Designing a minibinder for Morchella acyl-CoA binding protein

The target is acyl-CoA binding protein from Morchella: MTSAEFDAAVTAVNSFKKMPSQDDALLFYAYFKTAKFGKPTDGRPGLFDMKGRYKYDAWAKAADELSPEEAQKKYIELYESKKADYEN

The starting minibinder is: MSVEEELERRILEAARGRESGDSVKSLLYNNFDLREALRLFERLVRRYSPEDARRILRIFVDYARWAYEGDPRAAREFISRLERIYREVLRAR

Backbone model:
Amino acid sequence: MTSAEFDAAVTAVNSFKKMPSQDDALLFYAYFKTAKFGKPTDGRPGLFDMKGRYKYDAWAKAADELSPEEAQKKYIELYESKKADYEN
Amino acid sequence: MSVEEELERRILEAARGRESGDSVKSLLYNNFDLREALRLFERLVRRYSPEDARRILRIFVDYARWAYEGDPRAAREFISRLERIYREVLRAR
């Protein structure tokens, strides 16, 4: 179950007028997946999908370090720290 | 509304010329893995008219090329899966 504050942050991030940098997008993804699903349950993507492997690895690392609730807080913190860069 | 509901809305609006494809790409990239994107695509193609489904295919193909720029093998695999799903769903209708 996710908080109203987390849900609002997700909505705001998905409404950014500018695409986040690859690094920021990766962190938003990893924290979002950890917050919603915890640890990855599917296998790591194959060698032909290197971008998918980066996303999977970021998710797996976040889920090893953070509970779903902690990942919600990290997502909100990242949003607050980055919103000025992407909202205008 | 949920991330999936908002993405579906943006995809349909983009298919009908009322939304930018860029807003779809960001939401897909930030929130969905490849498997989830393929499942969403199949659900949308089953739900909407053949004309909308064709435009939805274009949106997802454009996403695949953008998301996997610099990784042509992954882009080709993603596009191949999209096209196979599209043909199978439309054949059954």

All the structures and changes in binding described here come from prediction, and none has been measured.

The first mutant carries D33P, which is predicted to be harmful, so the starting design remains the incumbent. The binder's D33 sits in the loop after helix 2, grazing the target's Y29 and K33. With proline there, no reliable complex emerges. Proline restricts the backbone and lacks an amide hydrogen, which may not suit this loop.

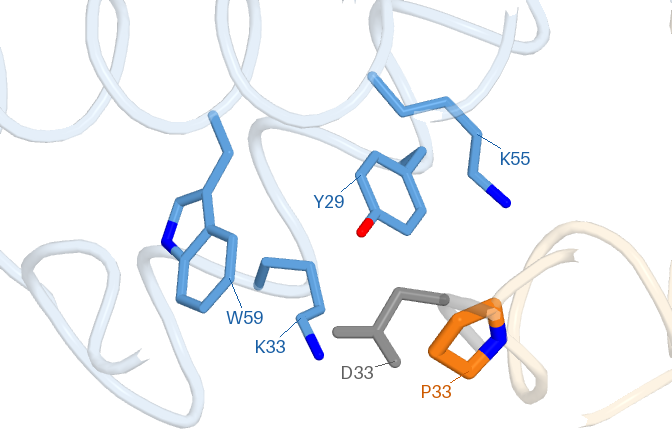
D33P near the target's Y29, K33 and K55, with the old side chain in gray, the new one in orange and target residues in blue. Dashes in these pictures mark polar contacts in a single prediction; some don't hold up in repeat predictions, and the text doesn't count them.

F32K, next door in the same loop, gives weaker predicted binding and is dropped. The binder's F32 hydrogen-bonds through its backbone to the target's K55, while the mutant has no dependable pose. Lysine could make the same backbone bond, so perhaps the ring helps position the loop, or a positive charge is unwelcome near K55.

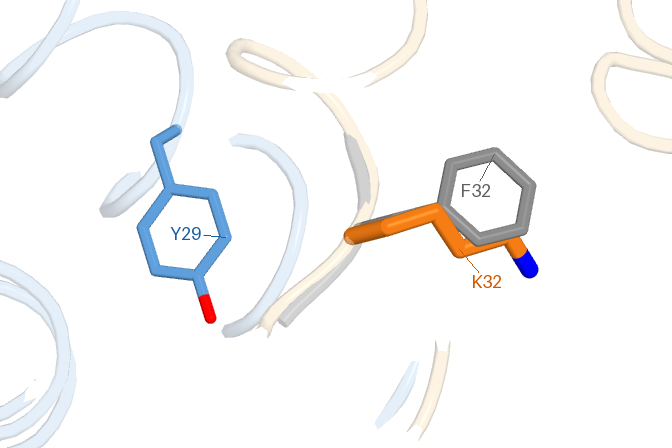
F32K in the binder, shown with the target's Y29.

Pairing L27V with N30D in helix 2 is predicted to be harmful. L27 rests against the target's N14, and N30 brushes its V13, N14, P20, A25 and Y29. The mutant cannot be placed with confidence. Valine is less comfortable in a helix, and aspartate brings a charge to a largely nonpolar patch, so either could be responsible.

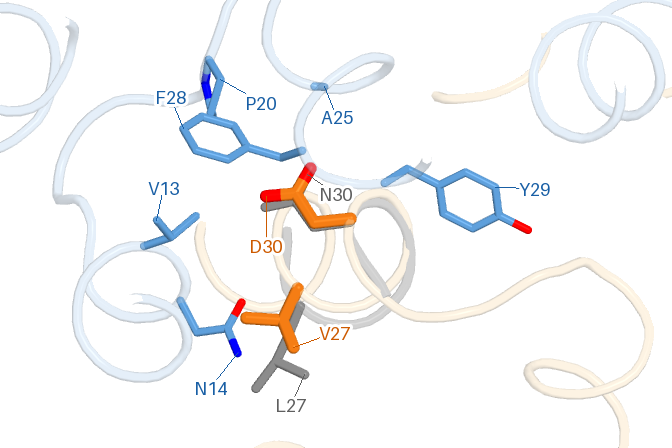
N30D and L27V beside the target's V13, N14, P20 and A25.

Predicted binding is weaker with L27R, Y29F, N31H and L34D together, and the pose becomes uncertain. Originally, the binder's Y29 hydrogen-bonds to the target's Q22 and contacts A25 and K55, while the binder's N31 hydrogen-bonds to N14 and leans on the target's F32. Phenylalanine removes the tyrosine's hydroxyl, but with two new charges and a histidine arriving too, the cause is unresolved.

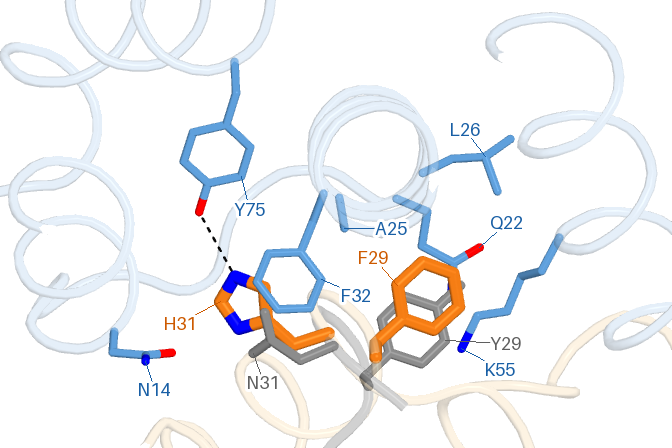
Y29F and N31H with the target's N14, Q22, F32 and K55.

R10A, in helix 1, is predicted to be helpful and becomes the incumbent. The arginine hydrogen-bonded to the backbone of the target's N14, whereas alanine makes no lasting contact. Elsewhere, the binder's N30 gains a hydrogen bond to N14, and its Y29 shifts its packing from the target's K55 to M19. The binder's R35 trades a salt bridge with D42 for a hydrogen bond to the backbone of G43. Removing a long, flexible side chain may let the rest of the interface settle.

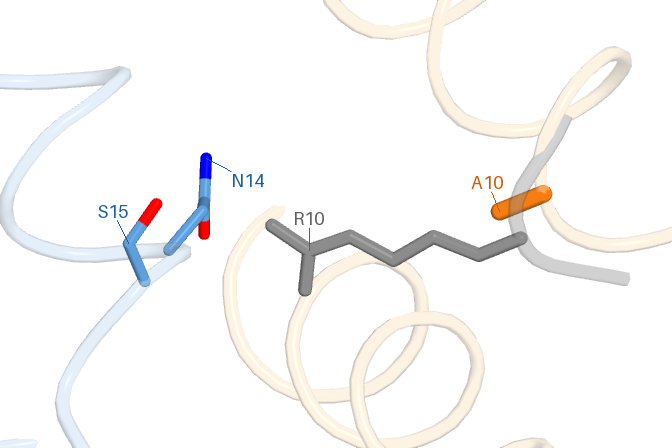
R10A opposite the target's N14 and S15.

The combination of L27F, N30H, Y68I and D71E is predicted to be very harmful and yields no trustworthy complex. It replaces both L27 and N30, which contact the target's N14, with bulkier rings. It also removes Y68 in helix 4, which hydrogen-bonds to the target's D49 and lies against D49 and K51. Isoleucine cannot make that side-chain bond, though the damage cannot be assigned to one mutation.

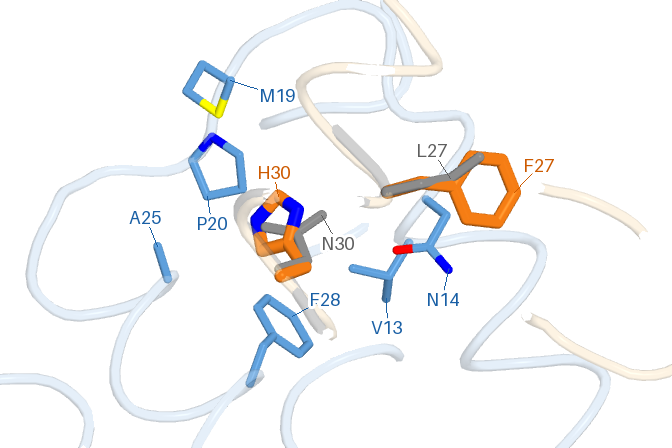
N30H and L27F near the target's V13, N14 and M19.

With S23Q and S26A in helix 2, predicted binding is stronger, and both are carried forward. S23 had no consistent contact, and glutamine just reaches the target's N14 and S15. A26 skims the target's N14 and M19 much as serine did. Such small contact changes explain little, although both new residues favor a helix more than serine does and may steady this one.

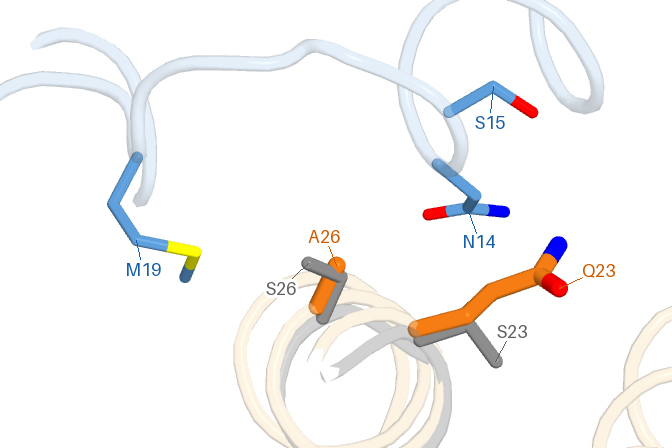
S26A and S23Q facing the target's N14, S15 and M19.

A26V, L27I, R35F and D71H together make predicted binding much weaker. V26 presses more closely on the target's N14 and M19, I27 keeps its packing on N14, and H71 meets K51. However, F35 gives up the arginine's bond to the target's G43, the binder's N30 loses its bond to N14, and its D33 ends up near the like-charged D42. A new bond from the binder's E6 to N14 accompanies these losses. The extra packing evidently does not make up for them.

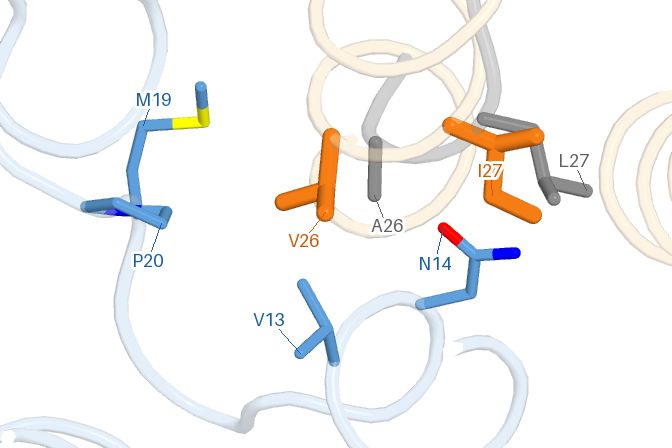
A26V and L27I beside the target's V13, N14, M19 and P20.

A mutant with Y29F, N30T, A74L and R81E is also predicted to bind far more weakly, with no convincing pose. In the incumbent, the binder's Y29 lies on the target's M19 and A25, and N30 hydrogen-bonds to N14. A74 and R81, in helix 5, only graze the target's F48. Disturbing the two helix 2 contacts is a plausible cause, but neither is tested alone.

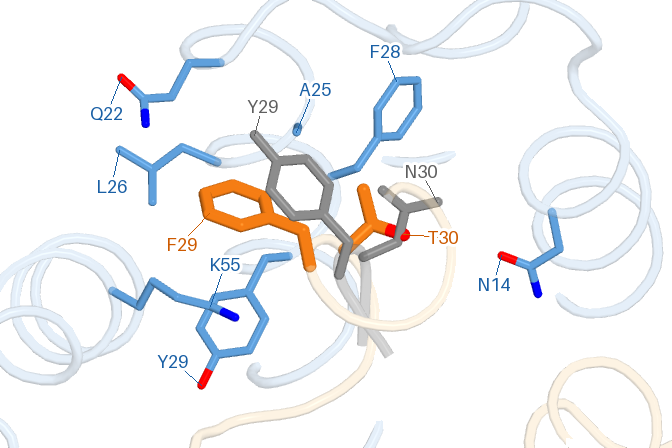
Y29F and N30T with the target's N14, Q22, A25 and K55.

On its own, L27Q is predicted to be harmful and is set aside. Glutamine packs on the target's N14 as leucine did, without adding a hydrogen bond. Meanwhile, the binder's Y29 loses contact with M19, and its R35 loses the bond to G43. In this setting, the polar side chain seems to bring nothing in return.

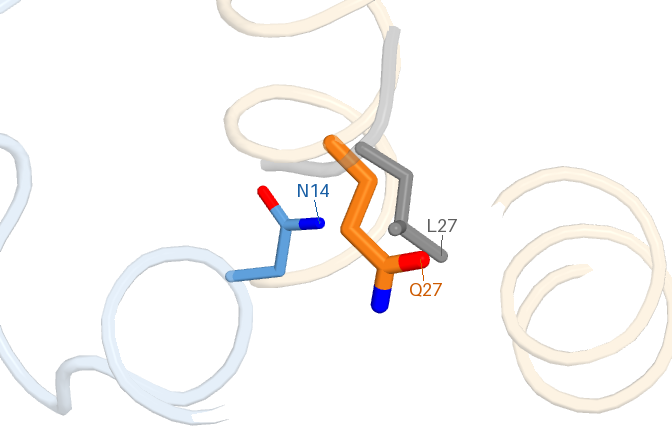
L27Q next to the target's N14.

N31D weakens predicted binding. Aspartate keeps the hydrogen bond to the target's N14 and the packing on the target's F32, though the binder's Y68 stops packing on D49. The local contacts do not explain the outcome, but a charge may be costly beside an aromatic ring.

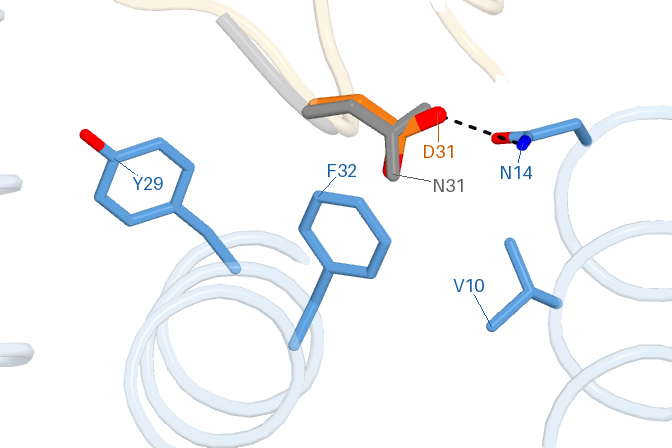
N31D among the target's V10, N14, Y29 and F32.

Together, A26T and D71T are predicted to be very harmful, and the complex is no longer well defined. A26 lightly contacts the target's N14 and M19, while D71, in the loop after helix 4, lightly contacts F48 and M50. Threonine branches close to the backbone, like the valine tried at 26, and may suit the helix poorly. The loop mutation could matter just as much.

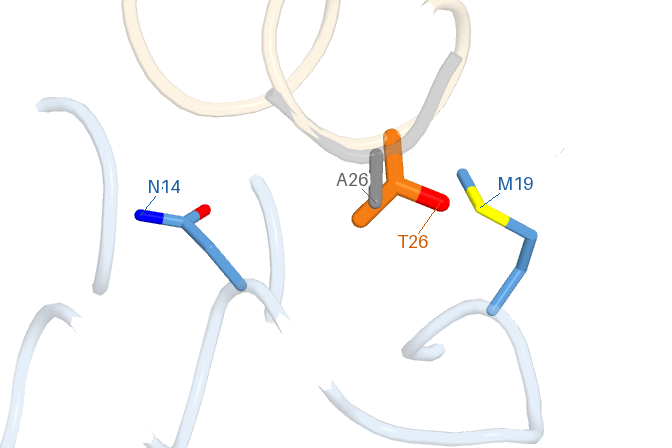
A26T near the target's N14 and M19.

Predicted binding is far weaker for R35E with D71N, which also lacks a reliable pose. R35, in helix 3, had been hydrogen-bonding to the backbone of the target's G43. Glutamate cannot donate that bond and may be repelled by the neighboring D42. Any effect of neutralizing the binder's D71 cannot be separated from this.

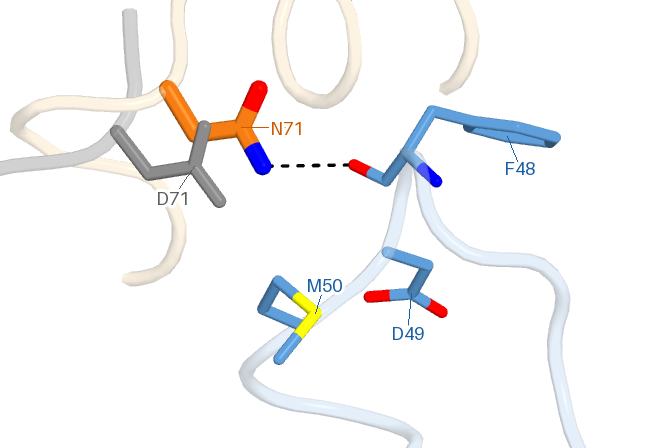
D71N beside the target's F48, D49 and M50.

N31H alone is predicted to be harmful. Histidine retains the hydrogen bond to the target's N14 and the contact with the target's F32, and even adds packing on N14. The contacts offer no explanation, but alongside N31D, the result suggests that the site prefers a small, neutral amide.

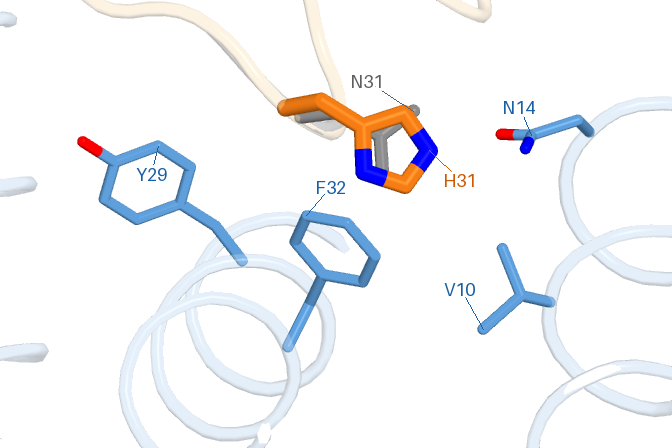
N31H with the target's V10, N14, Y29 and F32.

Combining L27M, N31L, R35E and F78L gives much weaker predicted binding. M27 and L31 both pack on the target's N14, but leucine cannot keep N31's hydrogen bond. E35 makes no stable contact, and position 78 stays clear of the target. The binder's V3 also leaves the target's F32, its Y29 shifts from M19 to K55, and its D33 approaches D42. The lost polar contacts are likely contributors.

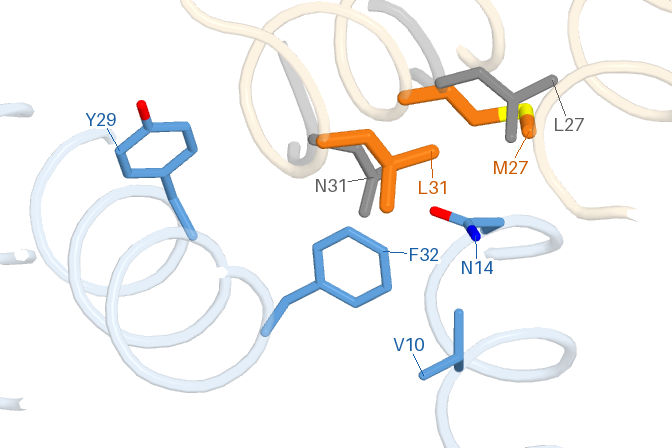
N31L and L27M near the target's V10, N14 and F32.

E36R, in helix 3, is predicted to be very harmful. The binder's E36 forms a salt bridge with the target's K33, and with arginine no credible pose remains. Replacing an attraction with two facing positive charges is the likely reason, and as a single mutation it makes a strong case for an acid here.

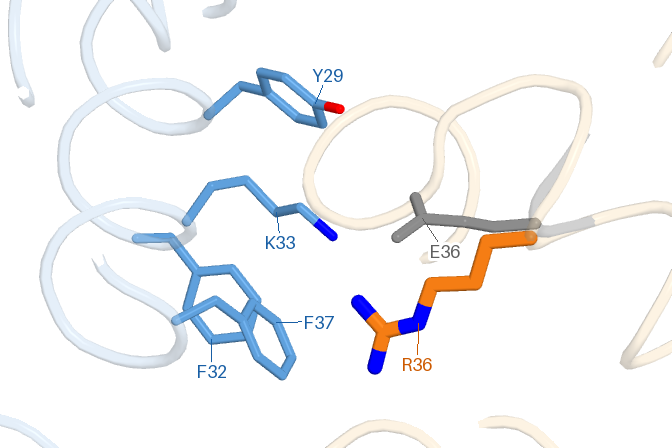
E36R laid onto the incumbent's pose, with the target's Y29, F32, K33 and F37.

The set L12V, L27Q, N30M and L44I is predicted to be helpful, and all four enter the incumbent. M30 gives up asparagine's bond to the target's N14 and packs on V13, A25 and F28, a nonpolar patch well suited to methionine. Q27 now hydrogen-bonds to the backbone of N14, and the binder's Q23 to the backbone of F16. Positions 12 and 44 have no persistent target contact.

There are tradeoffs: the binder's Y29 moves from M19 to K55, R35 and E77 lose their contacts with the target's G43 and F48, and the binder's D33 nears D42. Since L27Q alone was predicted to hurt, its value appears to depend on its companions. N30M is a plausible driver, but no mutant isolates it.

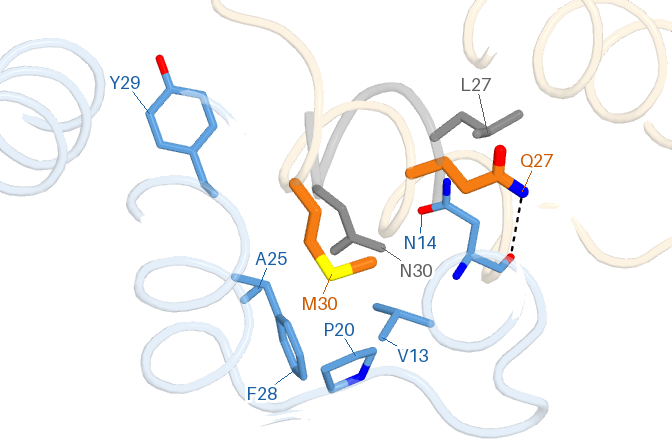
N30M and L27Q with the target's V13, N14, A25 and F28.

E6Q, in helix 1, strengthens predicted binding and is kept. Glutamate scarcely reached the target's T11, while glutamine packs on it and hydrogen-bonds to both T11 and N14. An amide can donate as well as accept hydrogen bonds, which probably suits these neutral polar partners. The gain comes despite the binder's N31 losing its packing on the target's F32.

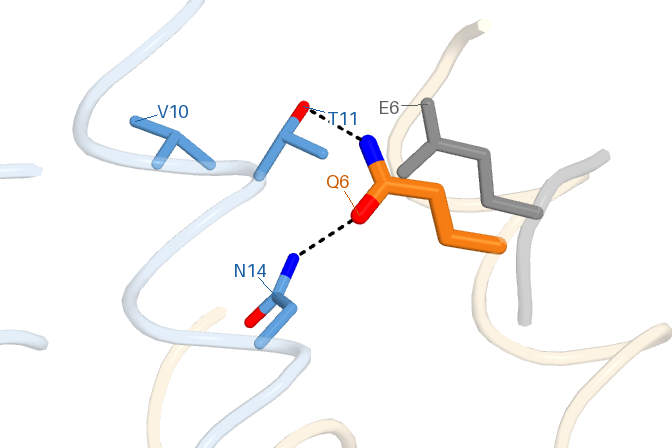
E6Q opposite the target's V10, T11 and N14.

The best design overall carries E6Q, R10A, L12V, S23Q, S26A, L27Q, N30M and L44I. It has a confidently modelled interface and far stronger predicted binding than the start.

Its sequence is: MSVEEQLERAIVEAARGRESGDQVKAQLYMNFDLREALRLFERIVRRYSPEDARRILRIFVDYARWAYEGDPRAAREFISRLERIYREVLRAR

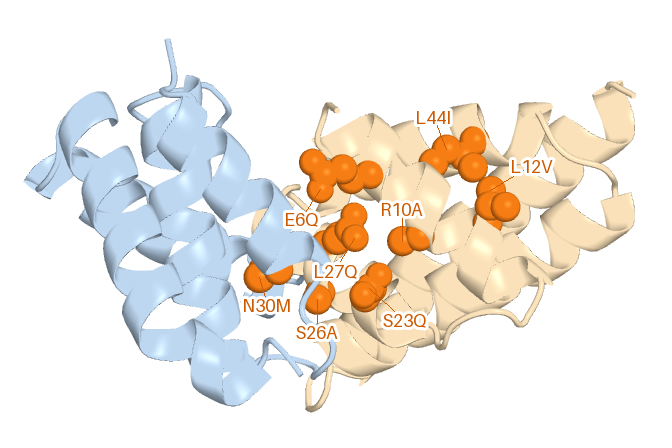
The final complex, with the target in pale blue, the binder in pale orange and the side chains that differ from the start as orange spheres.

The predictions favor neutral amides around the target's T11 to F16, with N14 as the hub. The binder supplies glutamine at 6, 23 and 27 and asparagine at 31, with room left by alanine at 10. Glutamine at 27 is favored only in combination, in a design where methionine at 30 covers the target's V13, A25 and F28.

Aromatic residues carry much of the remaining modelled interface. The binder's Y29 packs on the target's A25, L26 and K55, and both it and the binder's F32 bond to K55 through their backbones. The binder's W66 covers M19 and Q22, and its Y68 engages D49 and K51. Charge pairing favors an acid at 36 for the target's K33 and, less certainly, arginine at 35 for D42.

The predictions argue most directly against arginine at 36, lysine at 32, proline at 33, and aspartate or histidine at 31. Valine or threonine at 26, glutamate at 35 and replacements for the binder's Y29, Y68 or D71 also call for caution, although these fared badly only in combinations.